Engineer: A phenylalanine on the target's closing helix sits among leucines at the site where our 67-residue minibinder is modelled. The target is a NUDIX domain protein from Pseudomonadota.

Target sequence: MPLVMRSGGLTVLLTRRTAHLSSHAGQISFPGGRSEAFDSSPCDTALRETEEEVGLARGHVEVIGRLPDYLTGTGFCVTPVVGLVAPPFELSADPSEVDEIFEVPLAFLMNGAHHQRLSAELPAGRRSFYAMPYERFYIWGATAGMLRNLFHFLRA

Starting binder: MSREEFEEMMEILEDNQLAKEIIPLLYYFLSGNQKERYIRILDKMEKDGIISSDQRKRLKEIVERIR

Predicted complex (target, then binder):
């Protein structure tokens, strides 16, 4: 969970996955999301995968902590790593993995008025999830769930 | 952190929106035995121009009281 230190406030750096990939097409997620999908992934692994996916050099990142484990709807356990990112930096999306890199104001995401709670009937039963629509980006599922957990952790 | 400590930090930061978002994160994520990391990050924020020298000094005093 990279938090970019912009003059107007923190932003969250997010990716849209390349649309023609079968497993994650069009999904909005944190960079280095594969490492966050592993139980007990180390911070160094998350930093390496972030650099590979979006070109963010790890020297710009100060890890400040981890959020509690998040259990995905698919049964994976993710431990989000929270880091502060210092501009200026350069980004280079790996087009085989990432269609777009974008930033969302943290203040927007930490405002509960923007959180939509939805439910759906799935083969495994009824499931609830959060969505946080921002402009043309529909942030939902595990990514929104982890942002909702940050919201509660900060008691905003 | 106590409500008083939070309000004291916010008063020190005045209208510095970026610092007002960073400092609470440090307080929530860094435990009492990680004060050295907190202070190091405050030093870096001053060097990067995010906070003033006076703000850094006053915030550091609050951090040192945390247990």
């Amino acid at each position: 969970m990279p938090l970019v230190m912009r003059s107007g406030g923190l932003t969250v750096l997010l990716t849209r996955r390349t649309a023609h990939l079968s497993s994650h097409a069009g999904q909005i997620s944190f960079p280095g999301g594969r490492s966050e999908a592993f139980d007990s992934s180390p911070c160094d692994t998350a930093l390496r995968e972030t650099e590979e996916e979006v070109g963010l050099a790890r020297g710009h990142v100060e890890v400040i902590g981890r959020l509690p484990d998040y259990l995905t709807g698919t049964g994976f356990c993710v431990t989000p790593v929270v880091g502060l990112v210092a501009p200026p930096f350069e980004l280079s999306a790996d087009p085989s993995e990432v269609d777009e890199i974008f930033e969302v104001p943290l203040a927007f995401l930490m405002n509960g008025a923007h959180h939509q709670r939805l439910s759906a009937e799935l083969p495994a039963g009824r499931r609830s999830f959060y969505a946080m629509p921002y402009e043309r980006f529909y942030i939902w599922g595990a990514t929104a769930g982890m942002l909702r957990n940050l919201f509660h952790f900060l008691r905003a | 952190m106590s409500r008083e400590e939070f309000e004291e930090m916010m008063e020190i930061l005045e209208d510095n929106q970026l610092a007002k978002e960073i400092i609470p994160l440090l307080y929530y994520f860094l435990s009492g035995n990680q004060k050295e990391r907190y202070i190091r990050i405050l030093d870096k924020m001053e060097k990067d121009g995010i906070i003033s020298s006076d703000q850094r000094k006053r915030l550091k005093e609050i951090v040192e009281r945390i247990r």

Analyst: Everything said here about binding comes from a computed assessment of the interface, and the structures too are predicted rather than measured. Binder helix 2 runs from the target's M5 to L10 loop across to I64, F153 and L154, while helix 3 meets target E62 and V63. Each mutant is compared with the baseline, the best design so far.

Engineer: What does the binder substitution D48Q do?

Analyst: D48, in helix 3, has no stable contact with the target. Computed binding is about the same, so the baseline stands. The glutamine only grazes target M5, A86 and P87, and a new salt bridge from binder K44 to target E62 brings no evident benefit.

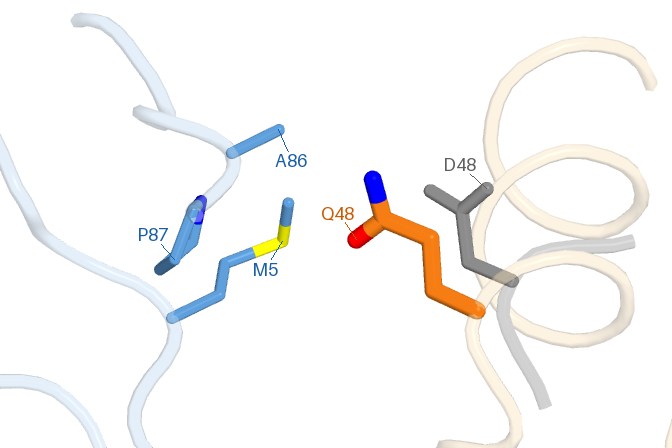
D48Q beside target M5, A86 and P87, with the old side chain gray, the new one orange and target residues blue. Throughout, dashed lines are the polar contacts of just the one model drawn; only those that persist from model to model count as bonds in the text.

Engineer: And L13A, in helix 1?

Analyst: L13 does not engage the target. The predicted effect is neutral, and the substitution is not kept. Alanine makes no contact either, although binder L25 picks up target L3 and I64.

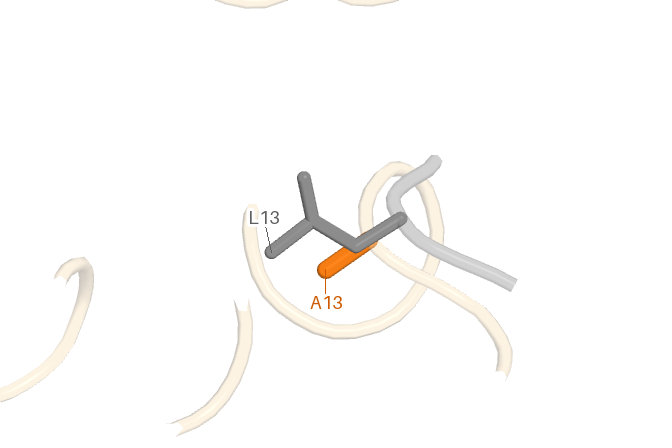
L13A, with no target residue near enough to draw.

Engineer: What about Q17I, L18A, Y28K and D48Q together?

Analyst: In helix 2, Q17 brushes target G8, L18 rests against target M5, R6, G9 and L10, and Y28 lies on target F153 and L154. D48 has no partner. This mutant ranks better and becomes the baseline.

I17 now meets target G8, and A18 fits against target S7 and G9. K28 keeps the tyrosine's partners and adds a hydrogen bond to the backbone of target A156, while Q48 bonds to that of target P87. These polar anchors may explain the gain, but no substitution can take sole credit, and D48Q alone is neutral.

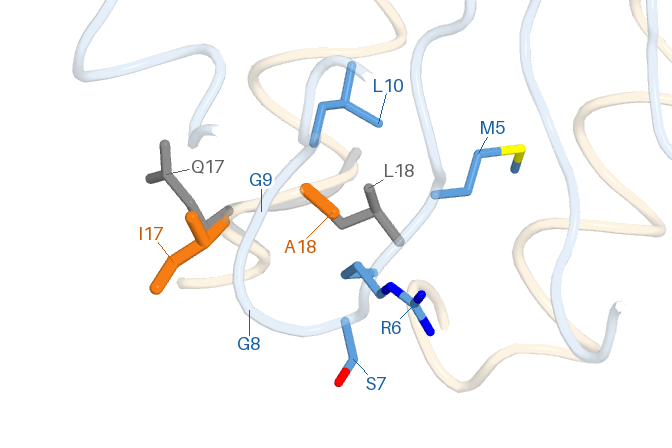
L18A and Q17I beside the target loop from M5 to L10.

Engineer: How do I41F and I50G fare?

Analyst: I41, in helix 3, sits against target E62 and L84, and the loop residue I50 covers target M5. Computed binding goes down sharply, so both isoleucines stay. The mutant cannot be placed reliably on the target. Phenylalanine may be too bulky, or glycine may remove useful hydrophobic cover and loosen the loop.

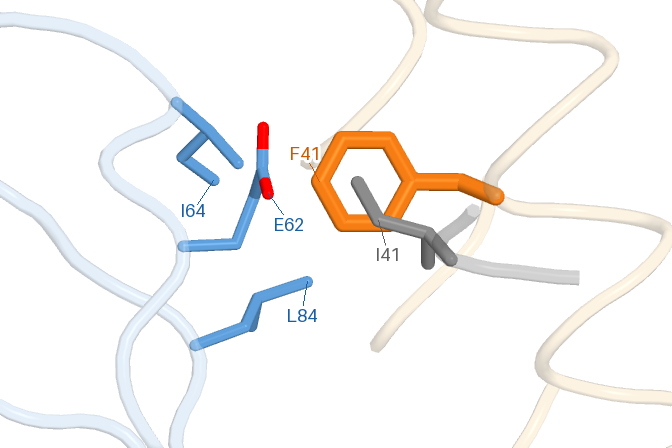
I41F with target E62, I64 and L84.

Engineer: What happens with M45F and Q48I?

Analyst: Both are in helix 3, where M45 touches target M5 and Q48 bonds to the backbone of target P87. The predicted effect is strongly negative, and neither is kept. F45 reaches target M5 and L84, and I48 meets target M5 and P87, but the hydrogen bond is gone. Binder I17 and A18 also lose loop contacts, so the ring may be nudging the binder out of position.

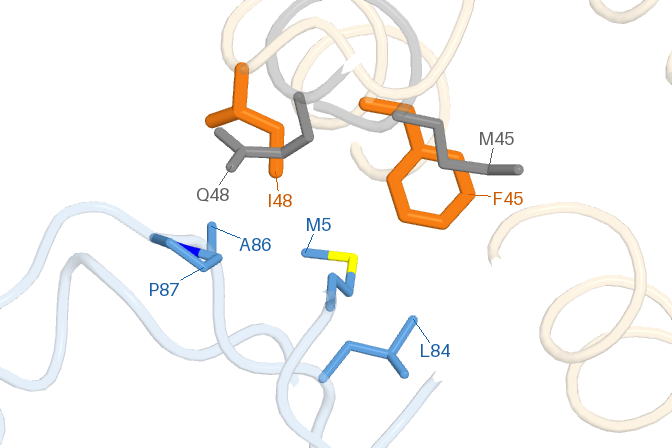
Q48I and M45F near target M5, L84, A86 and P87.

Engineer: And E5Q, I17Q, E46L and Q48N?

Analyst: E5 in helix 1 and E46 in helix 3 are off the interface. I17 touches target G8, and Q48 holds target P87. The mutant ranks level with the baseline, which stays. Q17 contacts target G8 and G9, N48 preserves the backbone bond, and the other two remain unengaged. Position 17 apparently need not be hydrophobic, and either amide seems to serve at 48.

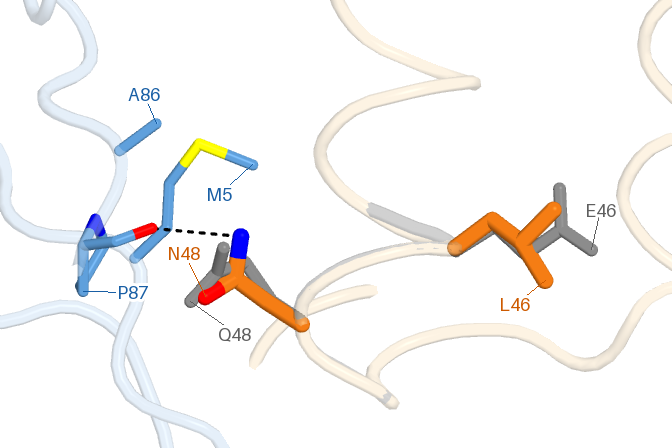
Q48N and E46L, with target M5, A86 and P87.

Engineer: What comes of P24L with R37K?

Analyst: P24, in helix 2, has no lasting target contact. R37, in helix 3, forms a salt bridge with target E62 and bonds to the backbone of target V63. The pair is expected to enhance affinity, and both carry forward.

K37 keeps the V63 bond and still lies against E62, though without the salt bridge, while L24 just reaches target L154. Replacing proline may regularize helix 2, whose L25 gains target L10 as I17 and A18 lose loop contacts. The two effects cannot be separated, however.

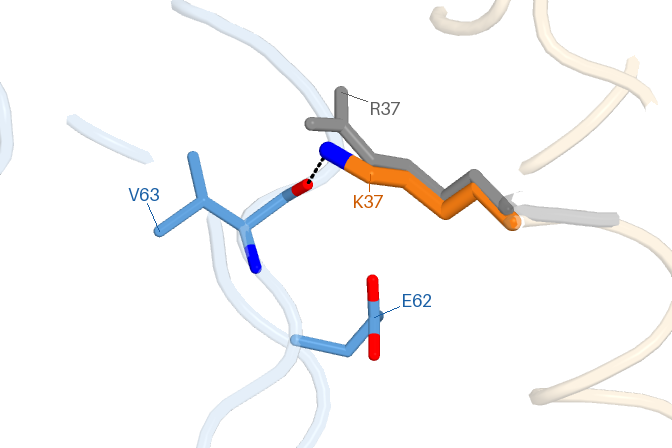
R37K next to target E62 and V63.

Engineer: What about L25R alone?

Analyst: L25, in helix 2, nestles among target L3, L10 and L154. The mutant ranks far worse and is dropped. Arginine reaches target L10, L106 and L154, which probably buries a charge among leucines that cannot compensate for it. Elsewhere, binder K28 loses target F153, K44 its salt bridge to target E62, and Q48 its bond to target P87.

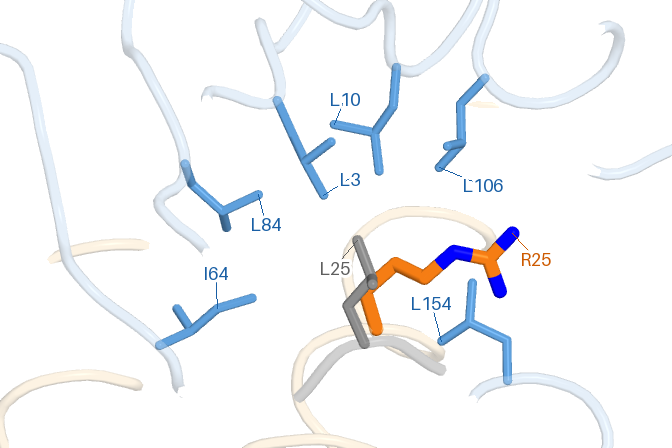
L25R among target L3, L10, I64, L84, L106 and L154.

Engineer: And E36D?

Analyst: E36 is in helix 3 but has no target partner. Computed binding holds steady, and the baseline is unchanged. Aspartate keeps the charge and likewise touches nothing on the target, so the shorter chain probably matters little.

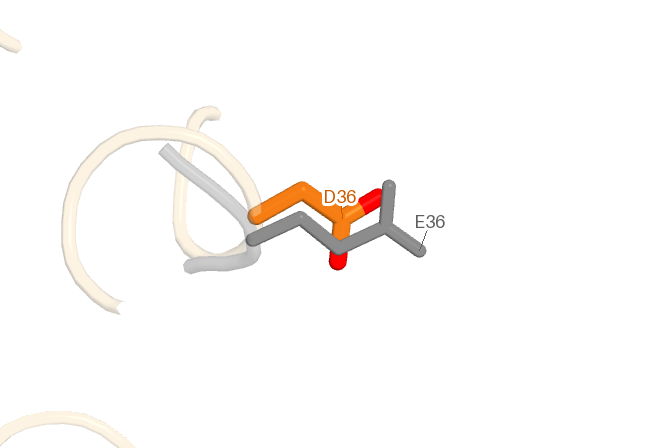
E36D, with no target residue within drawing range.

Engineer: What does R67Q do?

Analyst: R67, the binder's C-terminal residue, makes no persistent target contact. The predicted effect is positive, and Q67 joins the baseline. Glutamine makes no contact either, so the contacts do not explain this gain.

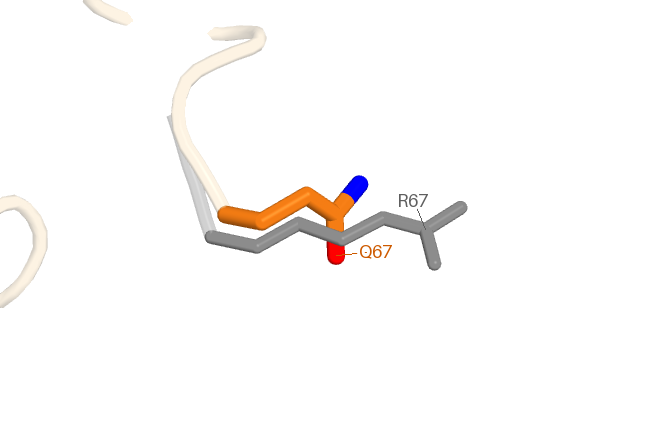
R67Q, with no target residue close enough to show.

Engineer: How about E21Q, K28D, F29V and K44R?

Analyst: In helix 2, E21 bonds to the backbone of target L10, K28 engages target F153, L154 and A156, and F29 fills a pocket of target I64, G65, L67, V82, L150 and F153. K44, in helix 3, pairs with target E62. The combination is expected to reduce affinity greatly and is discarded.

Q21 keeps its bond, but D28 retains only L154, and V29 no longer reaches L67, L150 or F153. R44 trades the salt bridge for a backbone bond to target G59. An underfilled pocket is a plausible cause, though any of these losses could contribute.

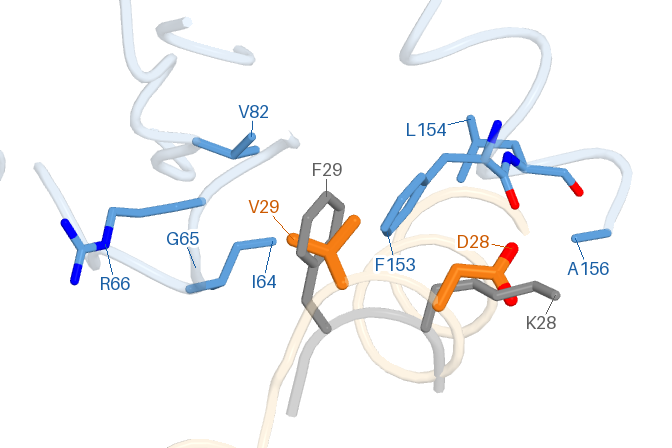
F29V and K28D with target I64, G65, R66, V82, F153, L154 and A156.

Engineer: And E21I, I22L, L26F and K28V, all in helix 2?

Analyst: E21 and K28 bond to the target backbone at L10 and A156. I22 lies against target M5 and L10, and L26 skims target I64 and L84. Computed binding goes down steeply, leaving the baseline in place. No dependable bound arrangement emerges, so new contacts are unknown. Isoleucine and valine side chains cannot make those hydrogen bonds, and the ring at 26 may add crowding.

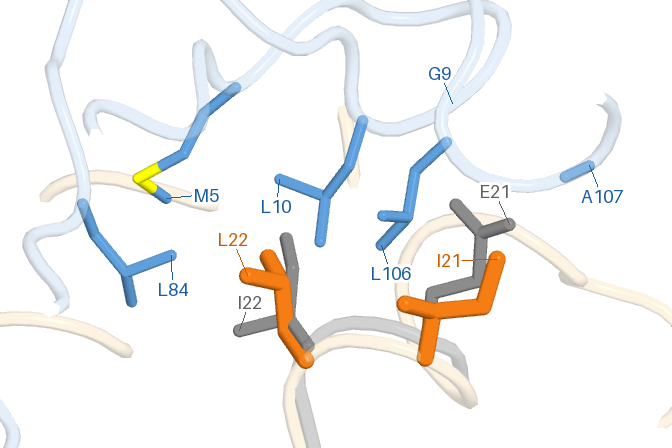
E21I and I22L overlaid on the baseline's pose, with target M5, G9, L10, L84, L106 and A107.

Engineer: What is predicted for A18S, L26V, F29Y and Q48M?

Analyst: A18 lightly touches target R6 through G9, and L26 is just within reach of target I64 and L84. F29 occupies its pocket, and Q48 bonds to target P87. This mutant ranks worse and is not adopted.

S18 gains backbone bonds to target S7 and G9, and Y29 bonds to the backbone of target R66. However, Y29 loses target L67 and L150, V26 disengages, and M48 touches P87 without a hydrogen bond. The tyrosine hydroxyl may draw the ring out of its hydrophobic seat, but that effect is not isolated.

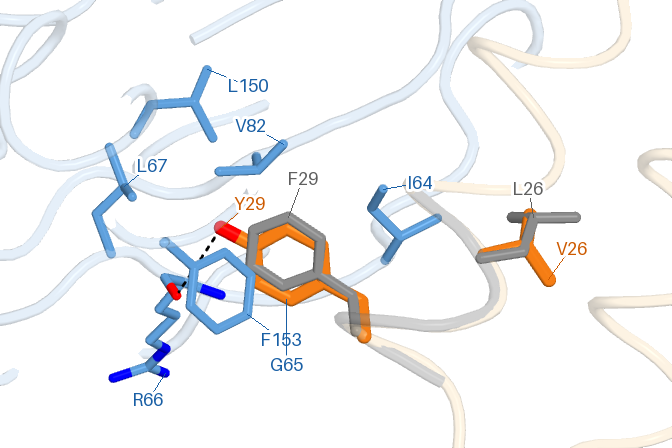
F29Y and L26V with target I64, G65, R66, L67, V82, L150 and F153.

Engineer: What about L25M, L26S, F29L and Q48H?

Analyst: L25 contacts target L3, L10 and L154, and the other three sit as just described. The predicted effect is negative, so the baseline stays. M25 exchanges target L10 for I64 and L150, S26 remains marginal, and H48 keeps the bond to target P87. L29 misses target L67 and L150, as valine and tyrosine do. That recurring loss suggests phenylalanine fits best, although each replacement comes with other substitutions.

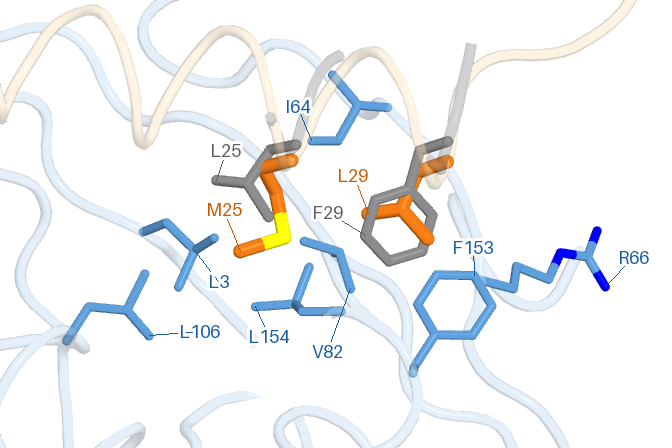
F29L and L25M with target L3, I64, R66, V82, L106, F153 and L154.

Engineer: And E14G with R56Y?

Analyst: Neither E14, in a loop, nor R56, in helix 4, contacts the target. Predicted affinity is essentially unchanged, and neither substitution is retained. The new residues also stay off the interface. Binder Q48 loses its bond to target P87, which suggests that this bond is not essential.

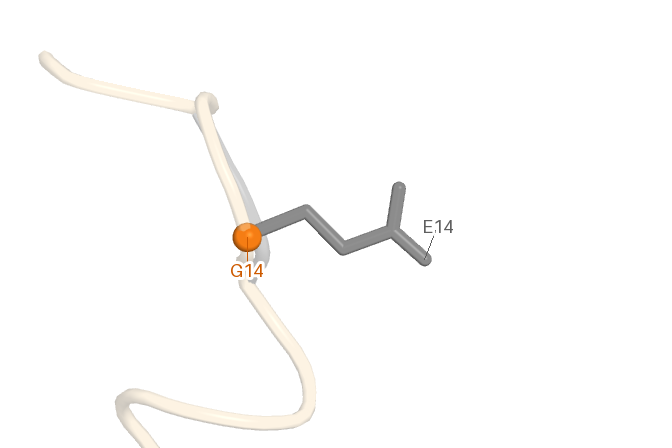
E14G, with no target residue near enough to appear.

Engineer: What does K28L do alone?

Analyst: K28 lies along target F153 and L154 and bonds to the backbone of target A156. Computed binding goes down, so lysine stays. Leucine keeps the hydrophobic partners but lacks the bond, and binder L25 loses target L10 and L154. Lysine probably suits this spot because its carbon chain covers the nonpolar surface while its amino group reaches the backbone.

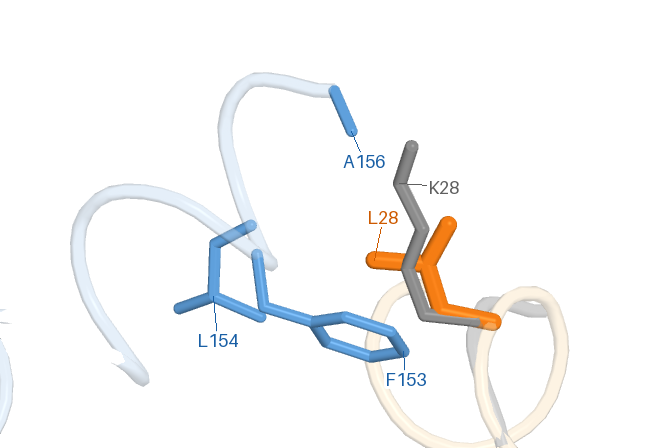
K28L beside target F153, L154 and A156.

Engineer: How do G32P, E46L, S52N and R56Y fare?

Analyst: G32 and S52 are in loops, E46 is in helix 3 and R56 in helix 4, all without stable target contacts. The mutant ranks better and becomes the baseline. None of the new residues engages the target. Binder A18 gains target G9, L25 swaps target L10 for I64, and M45 and I50 lose target M5 and R6, respectively.

These shifts do not clearly explain the gain. Proline might stiffen the loop after helix 2, but that is conjecture. E46L and R56Y each also appear in a neutral mutant.

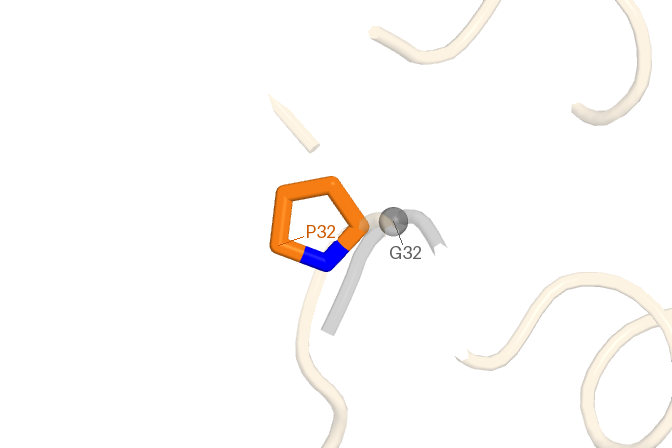
G32P, with no target residue close enough to draw.

Engineer: Which design is best overall?

Analyst: That one, which ranks far better than the start. It carries Q17I, L18A, P24L, Y28K, G32P, R37K, E46L, D48Q, S52N, R56Y and R67Q.

Final binder: MSREEFEEMMEILEDNIAAKEIILLLYKFLSPNQKEKYIRILDKMLKQGIINSDQYKRLKEIVERIQ

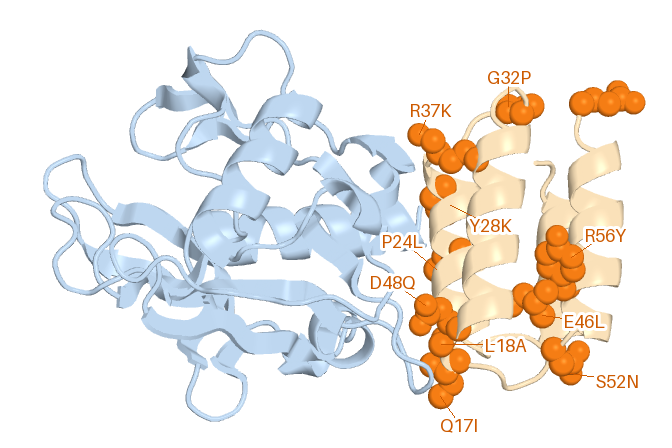
The final complex, with the target pale blue, the binder pale orange and side chains that differ from the start as orange spheres.

Engineer: So what does this target want from a binder?

Analyst: The predictions favor a hydrophobic center on helix 2: phenylalanine at 29 reaching target L67, L150 and F153, and leucine at 25 against target L3, I64 and L154. Binder I22, L24, L30, I41 and I50 extend that surface with aliphatic side chains.

Around it, they favor polar side chains that reach the target backbone, from binder E21 to L10, K28 to A156, K37 to V63 and Q48 to P87. Lysine at 28 has the most direct support, while the bond at 48 seems dispensable. Binder R40 and K44 supply positive charge for target E62.

The clearest things to avoid are arginine at 25 and a purely hydrophobic residue at 28. Combined substitutions also argue against replacing F29, keeping proline at 24, or adding aromatic bulk at 26, 41 or 45. Extra contacts alone do not ensure better computed binding, and some predicted gains arise away from the interface.